# Editing an antibody Fv against a bacterial tetratricopeptide repeat protein

Target sequence: MIKTDPENALFHYMLGLEYLKAEHSGKAVEPLRESIRIKPDYSAAYRELGKALEKEEQTSEAIEIYEKGIDVAEEQGDLQTAKEMRVFVKRLHKK

Starting Fv, numbered sequentially along each chain: VH: EVQLVESGGGLVQPGGSLRLSCAASGFTSSIENYHWVRQAPGKGLEWVAAIRVYRGTTYYADSVKGRFTISADTSKNTAYLQMNSLRAEDTAVYYCSRRDGYSEGFVWGQGTLVTVSS VL: DIQMTQSPSSLSASVGDRVTITCRASQDESRYKAWYQQKPGKAPKLLIYSHDNLDSGVPSRFSGSRSGTDFTLTISSLQPEDFATYYCQQYGFNSLTFGQGTKVEIK

This is the structural model for those sequences.
Amino acid sequence: MIKTDPENALFHYMLGLEYLKAEHSGKAVEPLRESIRIKPDYSAAYRELGKALEKEEQTSEAIEIYEKGIDVAEEQGDLQTAKEMRVFVKRLHKK
Amino acid sequence: EVQLVESGGGLVQPGGSLRLSCAASGFTSSIENYHWVRQAPGKGLEWVAAIRVYRGTTYYADSVKGRFTISADTSKNTAYLQMNSLRAEDTAVYYCSRRDGYSEGFVWGQGTLVTVSS
Amino acid sequence: DIQMTQSPSSLSASVGDRVTITCRASQDESRYKAWYQQKPGKAPKLLIYSHDNLDSGVPSRFSGSRSGTDFTLTISSLQPEDFATYYCQQYGFNSLTFGQGTKVEIK
């Protein structure tokens, strides 16, 4: 399913979500990176990749991904997604 | 400490050019978005230009579009404003401003004066 | 796009007075608002960000609030060092928009 089409960003994103739903956060990381590689302005993919990285205890990279996601979301006027990630970054910095 | 230092201002004749620099230091965010804001003598603050470095996108106020170009060199932590076809109304103190990618507050430099006069 | 109309344009008040400055956005948007203090010959100094969050080191007599398109900066007890011009700012997209400024004079 994920090999069909250059608009594969959605398919890779959905694969990443399925891994997160199954609590396989480590396996979610690469599909979500690929989704971002194909579509660098895909705000939701940054949010979900950050969550996967947090669950894998890769806090520094999660912060970096969230910061990029905030930038992407703000540029597109998707302030709700930006606010979500800003909350996550602030939480991670409090530690 | 986070700091922005502008430079490159000076006196220039109408139609001339100047390049402003904004050197950043002490920022720990992975996001390097810069704004230029100017203030004419005795007037308020006017936004001029922005760059989002991560995706490389630029934005300009209508009053400067086609004459000014914002850019950044991440290896030098420096943003630039190339100002061409300068007019008397471009006379102002030019400030550089930047926020962290997760922060909602802006840091400001001290400003650099550009005077456009015959 | 968005216009920020700030009022009053100037005011004169005594030490200890409560001072309120209002900024109105031309449209009700989700964009963030900030307040700045600027003294002659200096860069603007951030006071309030994200509508009502006090920046680090800013005295607690400063506060911000929001009601719809109206944004308010309040100084609960004016001090001599609060002589300055105050600007509201809108941010959160690709540009910044500033109010026209309010000059506060101590008398």
């Amino acid at each position: 399913m994920i090999k069909t089409d250059p608009e594969n960003a959605l398919f890779h994103y959905m694969l990443g979500l399925e891994y997160l739903k199954a609590e396989h956060s480590g396996k979610a990381v690469e599909p979500l990176r690929e989704s971002i590689r194909i579509k660098p302005d895909y705000s939701a993919a940054y949010r979900e990749l950050g969550k996967a990285l947090e669950k894998e205890e890769q806090t520094s990279e999660a912060i970096e991904i969230y910061e990029k996601g905030i930038d992407v979301a703000e540029e597109q006027g998707d302030l709700q997604t930006a606010k979500e990630m800003r909350v996550f970054v602030k939480r991670l910095h409090k530690k | 400490e986070v700091q922005l230092v502008e430079s490159g201002g000076g006196l220039v004749q109408p139609g001339g050019s100047l390049r402003l620099s904004c050197a950043a230091s002490g920022f720990t965010s992975s996001i390097e978005n810069y704004h230029w804001v100017r203030q004419a003598p005795g007037k308020g603050l006017e936004w001029v230009a922005a760059i989002r470095v991560y995706r490389g996108t630029t934005y300009y106020a209508d009053s400067v579009k086609g004459r000014f170009t914002i850019s950044a060199d991440t290896s030098k932590n420096t943003a630039y404003l190339q100002m061409n076809s300068l007019r008397a109304e471009d006379t102002a103190v030019y400030y550089c401003s930047r926020r962290d990618g997760y922060s909602e507050g802006f840091v400001w430099g001290q400003g650099t004066l550009v005077t456009v006069s015959s | 796009d968005i216009q920020m109309t700030q009022s009053p344009s100037s005011l004169s008040a005594s030490v200890g007075d409560r001072v309120t400055i209002t900024c109105r956005a031309s449209q009700d948007e989700s964009r963030y608002k900030a307040w700045y203090q600027q003294k002659p010959g200096k860069a603007p100094k951030l006071l309030i960000y994200s509508h009502d969050n006090l920046d680090s080191g800013v005295p607690s007599r400063f506060s911000g609030s929001r009601s719809g398109t109206d944004f308010t900066l309040t100084i609960s007890s004016l001090q001599p060092e609060d002589f300055a011009t105050y600007y509201c700012q809108q941010y959160g997209f690709n540009s910044l928009t500033f109010g026209q400024g309010t000059k506060v004079e101590i008398k």

All structures here are computed, and every change in binding reflects a prediction model's view of the interface, not a measurement.

## VH E32S

VH E32S ranks higher than the starting design and becomes the running best. Neither glutamate nor serine makes steady contact with the target here. Elsewhere, VH Tyr102 gains a backbone hydrogen bond to target Arg86, while VH Ser30 lets go of target Glu67 and VL Tyr32 leaves target Lys83. Removing a negative charge near an acidic surface may help, but the contacts offer no clear explanation.

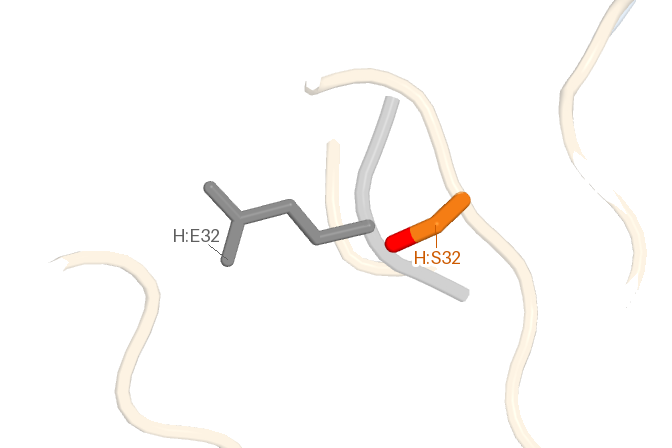
VH E32S, with the old side chain gray and the new one orange; target residues, blue in close-ups, are too distant to appear here. Here and below, any dashes link polar atoms that lie close in one sampled model; a bond that most other predictions lack is treated as absent in the text.

## VH Y102W + E104S

Predicted affinity decreases sharply with VH Y102W + E104S. The tryptophan lies against target Ile70, Asp71 and Glu74, giving up the tyrosine's contacts with target Val89 and His93. Serine loses the glutamate's salt bridge to target Lys90 and its contact with target Arg86. Either edit could be responsible, and neither is kept.

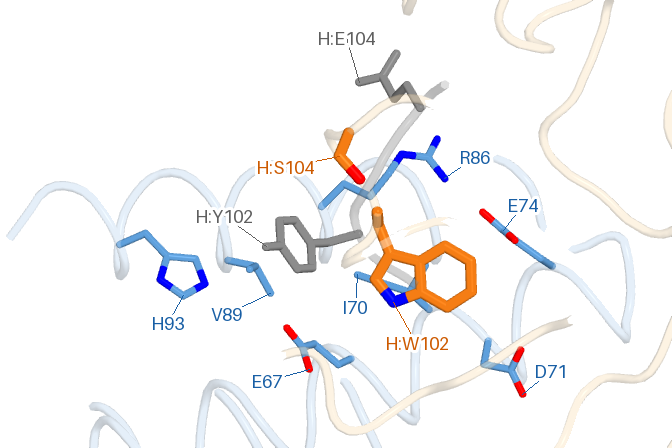
VH Y102W + E104S, with target Glu67, Ile70, Asp71, Glu74, Arg86, Val89 and His93.

## VH Y54Q + T57R + VL R31I + N94Y

VH Y54Q + T57R + VL R31I + N94Y ranks far lower than the running best. The ring of VH Tyr54 rests against target Tyr46, Lys68 and Val72, whereas glutamine retains only the lysine. VH Arg57 forms a salt bridge with target Glu75 and VL Ile31 meets target Leu79, but VL Tyr94 loses the asparagine's hydrogen bond to the target backbone. Taking the ring from a partly hydrophobic patch is a plausible cost.

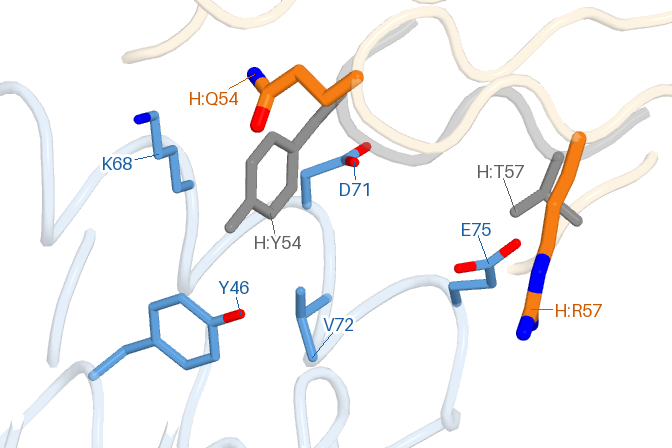
VH Y54Q + T57R, with target Tyr46, Lys68, Asp71, Val72 and Glu75.

## VL F93I + N94D

VL F93I + N94D is predicted to be tolerated, leaving the running best unchanged. Isoleucine stays against target Gly77 but no longer reaches target Leu79, and aspartate loses the asparagine's hold on target Glu75. A new hydrogen bond from VL Ser30 to the backbone of target Gly77 may compensate.

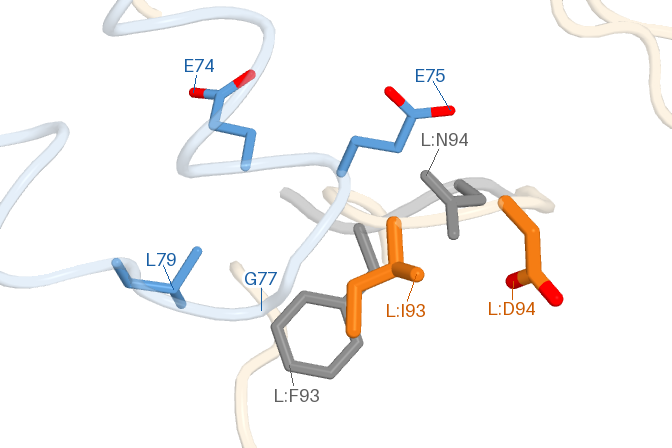
VL F93I + N94D, with target Glu74, Glu75, Gly77 and Leu79.

## VH G101A + VL R31Y

VH G101A + VL R31Y outperforms the running best in silico, and both edits carry forward. Where glycine only grazes the target, alanine settles against target Glu67 and Ile70. Its methyl group may fill a small gap and steady CDR-H3. VL Tyr31 just brushes target Leu79, as the arginine did, so the contacts point toward alanine without isolating its effect.

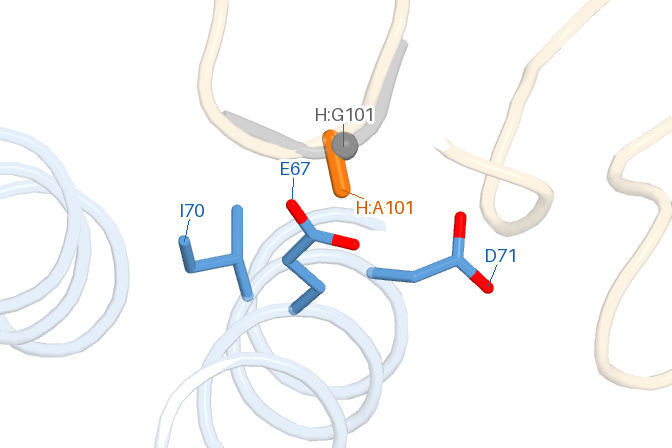
VH G101A, with target Glu67, Ile70 and Asp71.

## VH R55N + VL S30Y

With VH R55N + VL S30Y, the Fv is far less likely to bind, by the model, which cannot place it reliably on the target. In the running best, VH Arg55 forms a salt bridge with target Glu75, and VL Ser30 skims target Leu79. Lost charge or added bulk could be responsible, but there are no dependable new contacts to inspect.

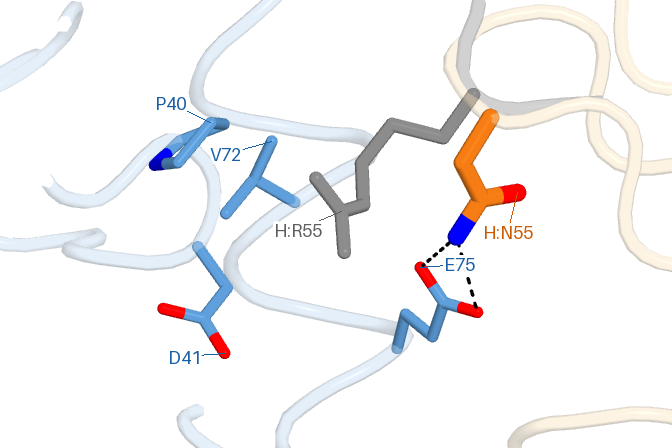
VH R55N, with target Pro40, Asp41, Val72 and Glu75.

## VH N33I + Y54F + T57N + VL F93H

VH N33I + Y54F + T57N + VL F93H is predicted to be advantageous and becomes the running best. VL His93 hydrogen-bonds to the backbone of target Glu75 and Gly77, which phenylalanine's ring cannot do. VH Asn57 keeps the threonine's hydrogen bond to target Glu75 and nestles against that residue, and VL Asn94 regains its own contact there.

VH Phe54 gives up a hydrogen bond to target Tyr46 but covers the same patch, suggesting that the ring matters more than the hydroxyl. VH Ile33 makes no steady contact, replacing an asparagine that made only faint ones. No single edit can take the credit.

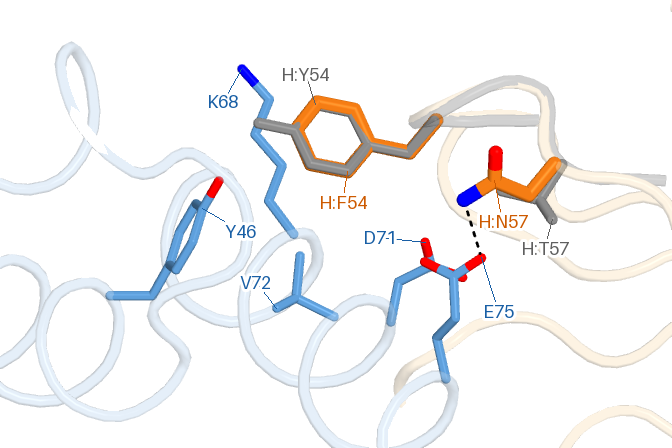
VH Y54F + T57N, with target Tyr46, Lys68, Asp71, Val72 and Glu75.

## VH I31Q + VL Y32Q

VH I31Q + VL Y32Q underperforms the running best in silico. VH Gln31 still meets target Glu67 and Lys68 but loses the isoleucine's contact with target Asp71. VL Gln32 lacks the tyrosine's hydrogen bond to target Arg86. Flexible glutamines may fit these sites less snugly than the residues they replace.

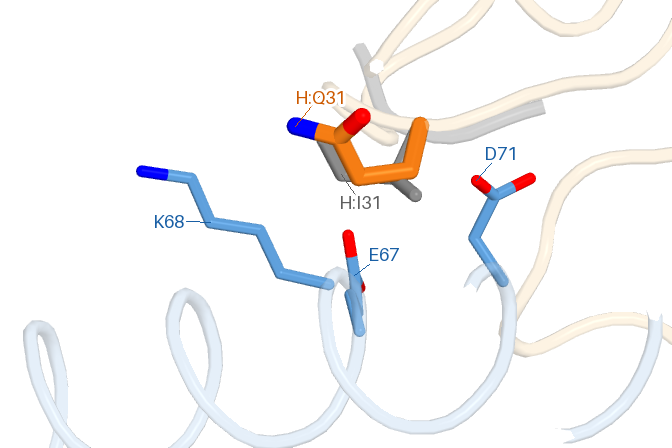
VH I31Q, with target Glu67, Lys68 and Asp71.

## VH R52S

On its own, VH R52S is predicted to be severely damaging. The arginine stretches across target Asp71, Glu74 and Glu75, forming salt bridges with the first two. Serine only hydrogen-bonds to the aspartate. CDR-H3 also shifts, with VH Ala101 losing its packing and VH Glu104 its salt bridge to target Lys90. This acidic cluster appears to need a long, positively charged partner.

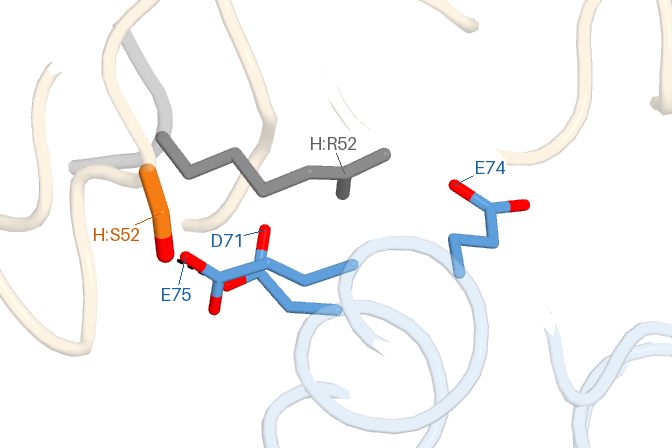
VH R52S, with target Asp71, Glu74 and Glu75.

## VH A101E

VH A101E ranks lower than the running best. The backbone hydrogen bond to target Arg86 survives, but the alanine's packing with target Glu67 and Ile70 disappears. The new carboxylate sits beside target Asp71, so repulsion probably adds to a poorer fit.

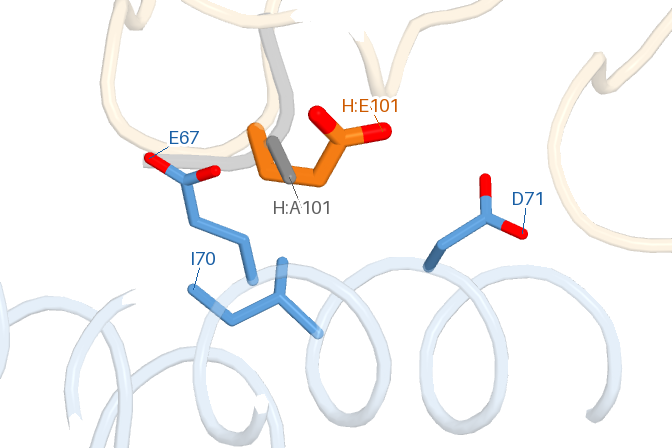
VH A101E, with target Glu67, Ile70 and Asp71.

## VH F54W + S103D + VL Y91N + S95P

Predicted affinity decreases with VH F54W + S103D + VL Y91N + S95P. Tryptophan keeps the phenylalanine's contacts and adds target Asp71, while VH Asp103 gains a backbone hydrogen bond to target Arg86. Neither VL position engages the target before or after, yet VL His93 loses its hold on target Glu75. The edits flanking the histidine may reshape CDR-L3, though the larger VH ring could also contribute.

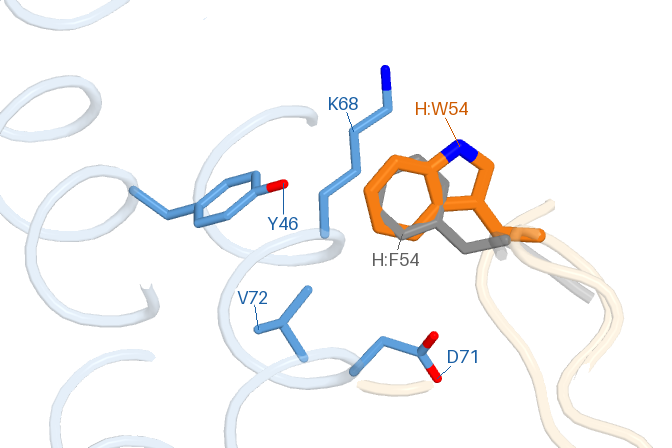
VH F54W, with target Tyr46, Lys68, Asp71 and Val72.

## VH Y59F + E104T + VL Y32K + G92A

VH Y59F + E104T + VL Y32K + G92A falls far lower in the ranking, and the model finds no trustworthy binding arrangement. The edits remove the groups linking VH Tyr59 to target Glu75, VH Glu104 to target Lys90, and VL Tyr32 to target Arg86, which might repel the new lysine. VL Gly92 had only fleeting contacts. Both variants replacing VH Glu104 fare much worse, hinting that its charge matters.

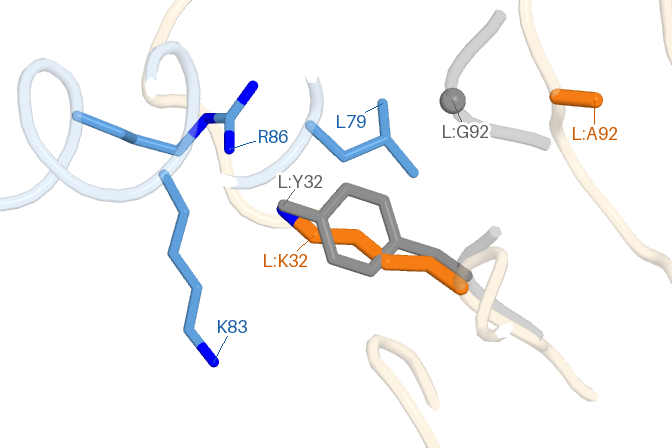
VL Y32K + G92A laid onto the earlier design's pose, with target Leu79, Lys83 and Arg86.

## VH N57Y + Y59M + S103Q + VL G92E

VH N57Y + Y59M + S103Q + VL G92E ranks about level, so the running best stays. VH Tyr57 leans on target Glu75 without the asparagine's hydrogen bond, and VH Met59 loses contact altogether. VH Gln103, like the serine, just grazes target Arg86. VL Glu92 now rests against target Leu79, while VL Tyr32 and VL His93 shed hydrogen bonds. The contacts do not explain why these losses cost so little.

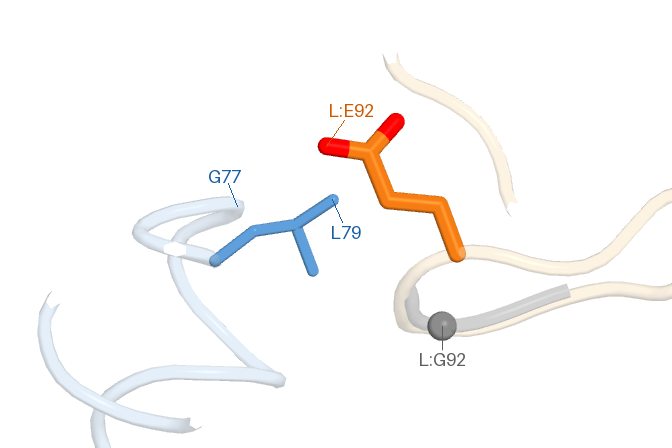
VL G92E, with target Gly77 and Leu79.

## VH Y59W + Y102L

Predicted affinity holds roughly steady with VH Y59W + Y102L, and the pair is not adopted. Tryptophan remains against target Glu75 without the tyrosine's hydrogen bond, again suggesting that this bond is dispensable. Leucine preserves the contacts with target Glu67 and Val89, so hydrophobic bulk may suffice at VH position 102.

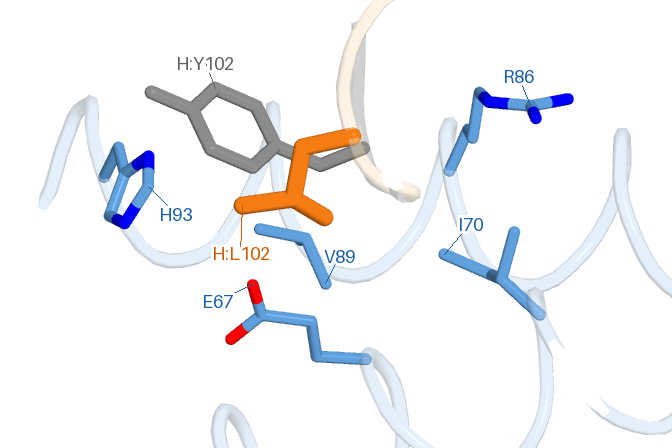
VH Y102L, with target Glu67, Ile70, Arg86, Val89 and His93.

## VH S29T + R55G + Y102N + VL Y32H

VH S29T + R55G + Y102N + VL Y32H is less likely to bind than the running best, by the model. VH Thr29 preserves the serine's hydrogen bond to target Glu67. VH Asn102 bonds to that glutamate too, but abandons target Val89. VH Gly55 loses the salt bridge to target Glu75, VL His32 lacks the hydrogen bond to target Arg86, and VH Glu104 separates from target Lys90. Any of these losses could contribute.

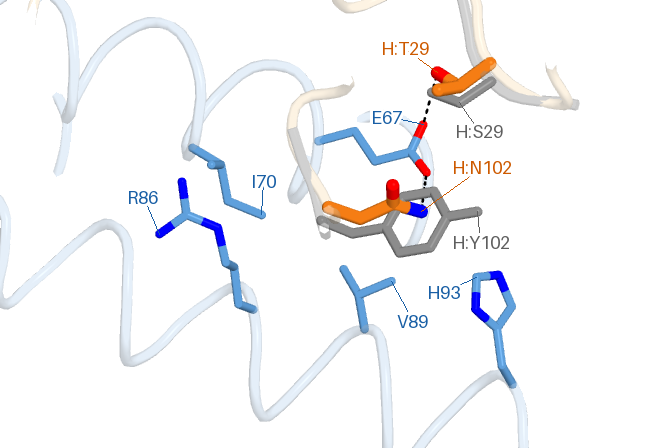
VH Y102N + S29T, with target Glu67, Ile70, Arg86, Val89 and His93.

## What this target wants from a binder

The overall best design carries VH E32S + N33I + Y54F + T57N + G101A + VL R31Y + F93H. It ranks far higher than the start, with a confidently predicted interface.

Final sequence: VH: EVQLVESGGGLVQPGGSLRLSCAASGFTSSISIYHWVRQAPGKGLEWVAAIRVFRGNTYYADSVKGRFTISADTSKNTAYLQMNSLRAEDTAVYYCSRRDAYSEGFVWGQGTLVTVSS VL: DIQMTQSPSSLSASVGDRVTITCRASQDESYYKAWYQQKPGKAPKLLIYSHDNLDSGVPSRFSGSRSGTDFTLTISSLQPEDFATYYCQQYGHNSLTFGQGTKVEIK

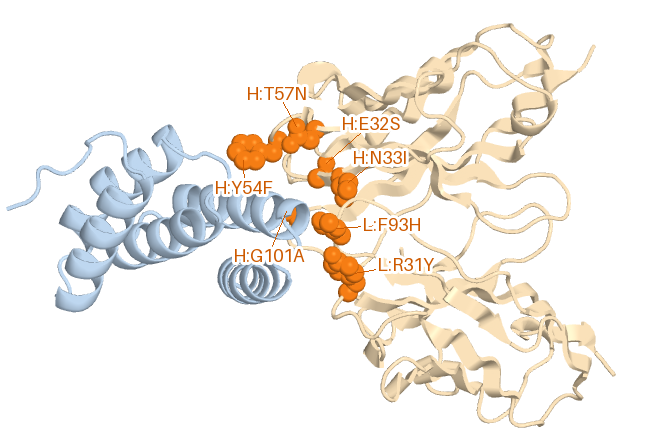
The final complex, with the target pale blue, the binder pale orange and side chains that differ from the start as orange spheres.

The predictions favor positive charge facing target Asp71, Glu74 and Glu75. VH Arg52 has the clearest support, with VH Arg55 and the untested VH Arg99 also forming salt bridges. Across the site, VH Glu104 pairs with target Lys90 and VL Tyr32 meets target Arg86. Every variant replacing either ranks lower, though always alongside other edits.

For packing, the model prefers a phenylalanine or tyrosine ring at VH 54 against target Tyr46 and Val72, a small alanine at VH 101 against target Ile70, and tyrosine or leucine at VH 102 against target Val89. VH Ile31 also appears worth keeping. VL His93 suits the exposed target backbone at Glu75 and Gly77, while VH 57 and VH 59 accept some variety.

The predictions argue against shortening VH Arg52, placing glutamate at VH 32 or VH 101, and trading hydrophobic contact residues for polar amides.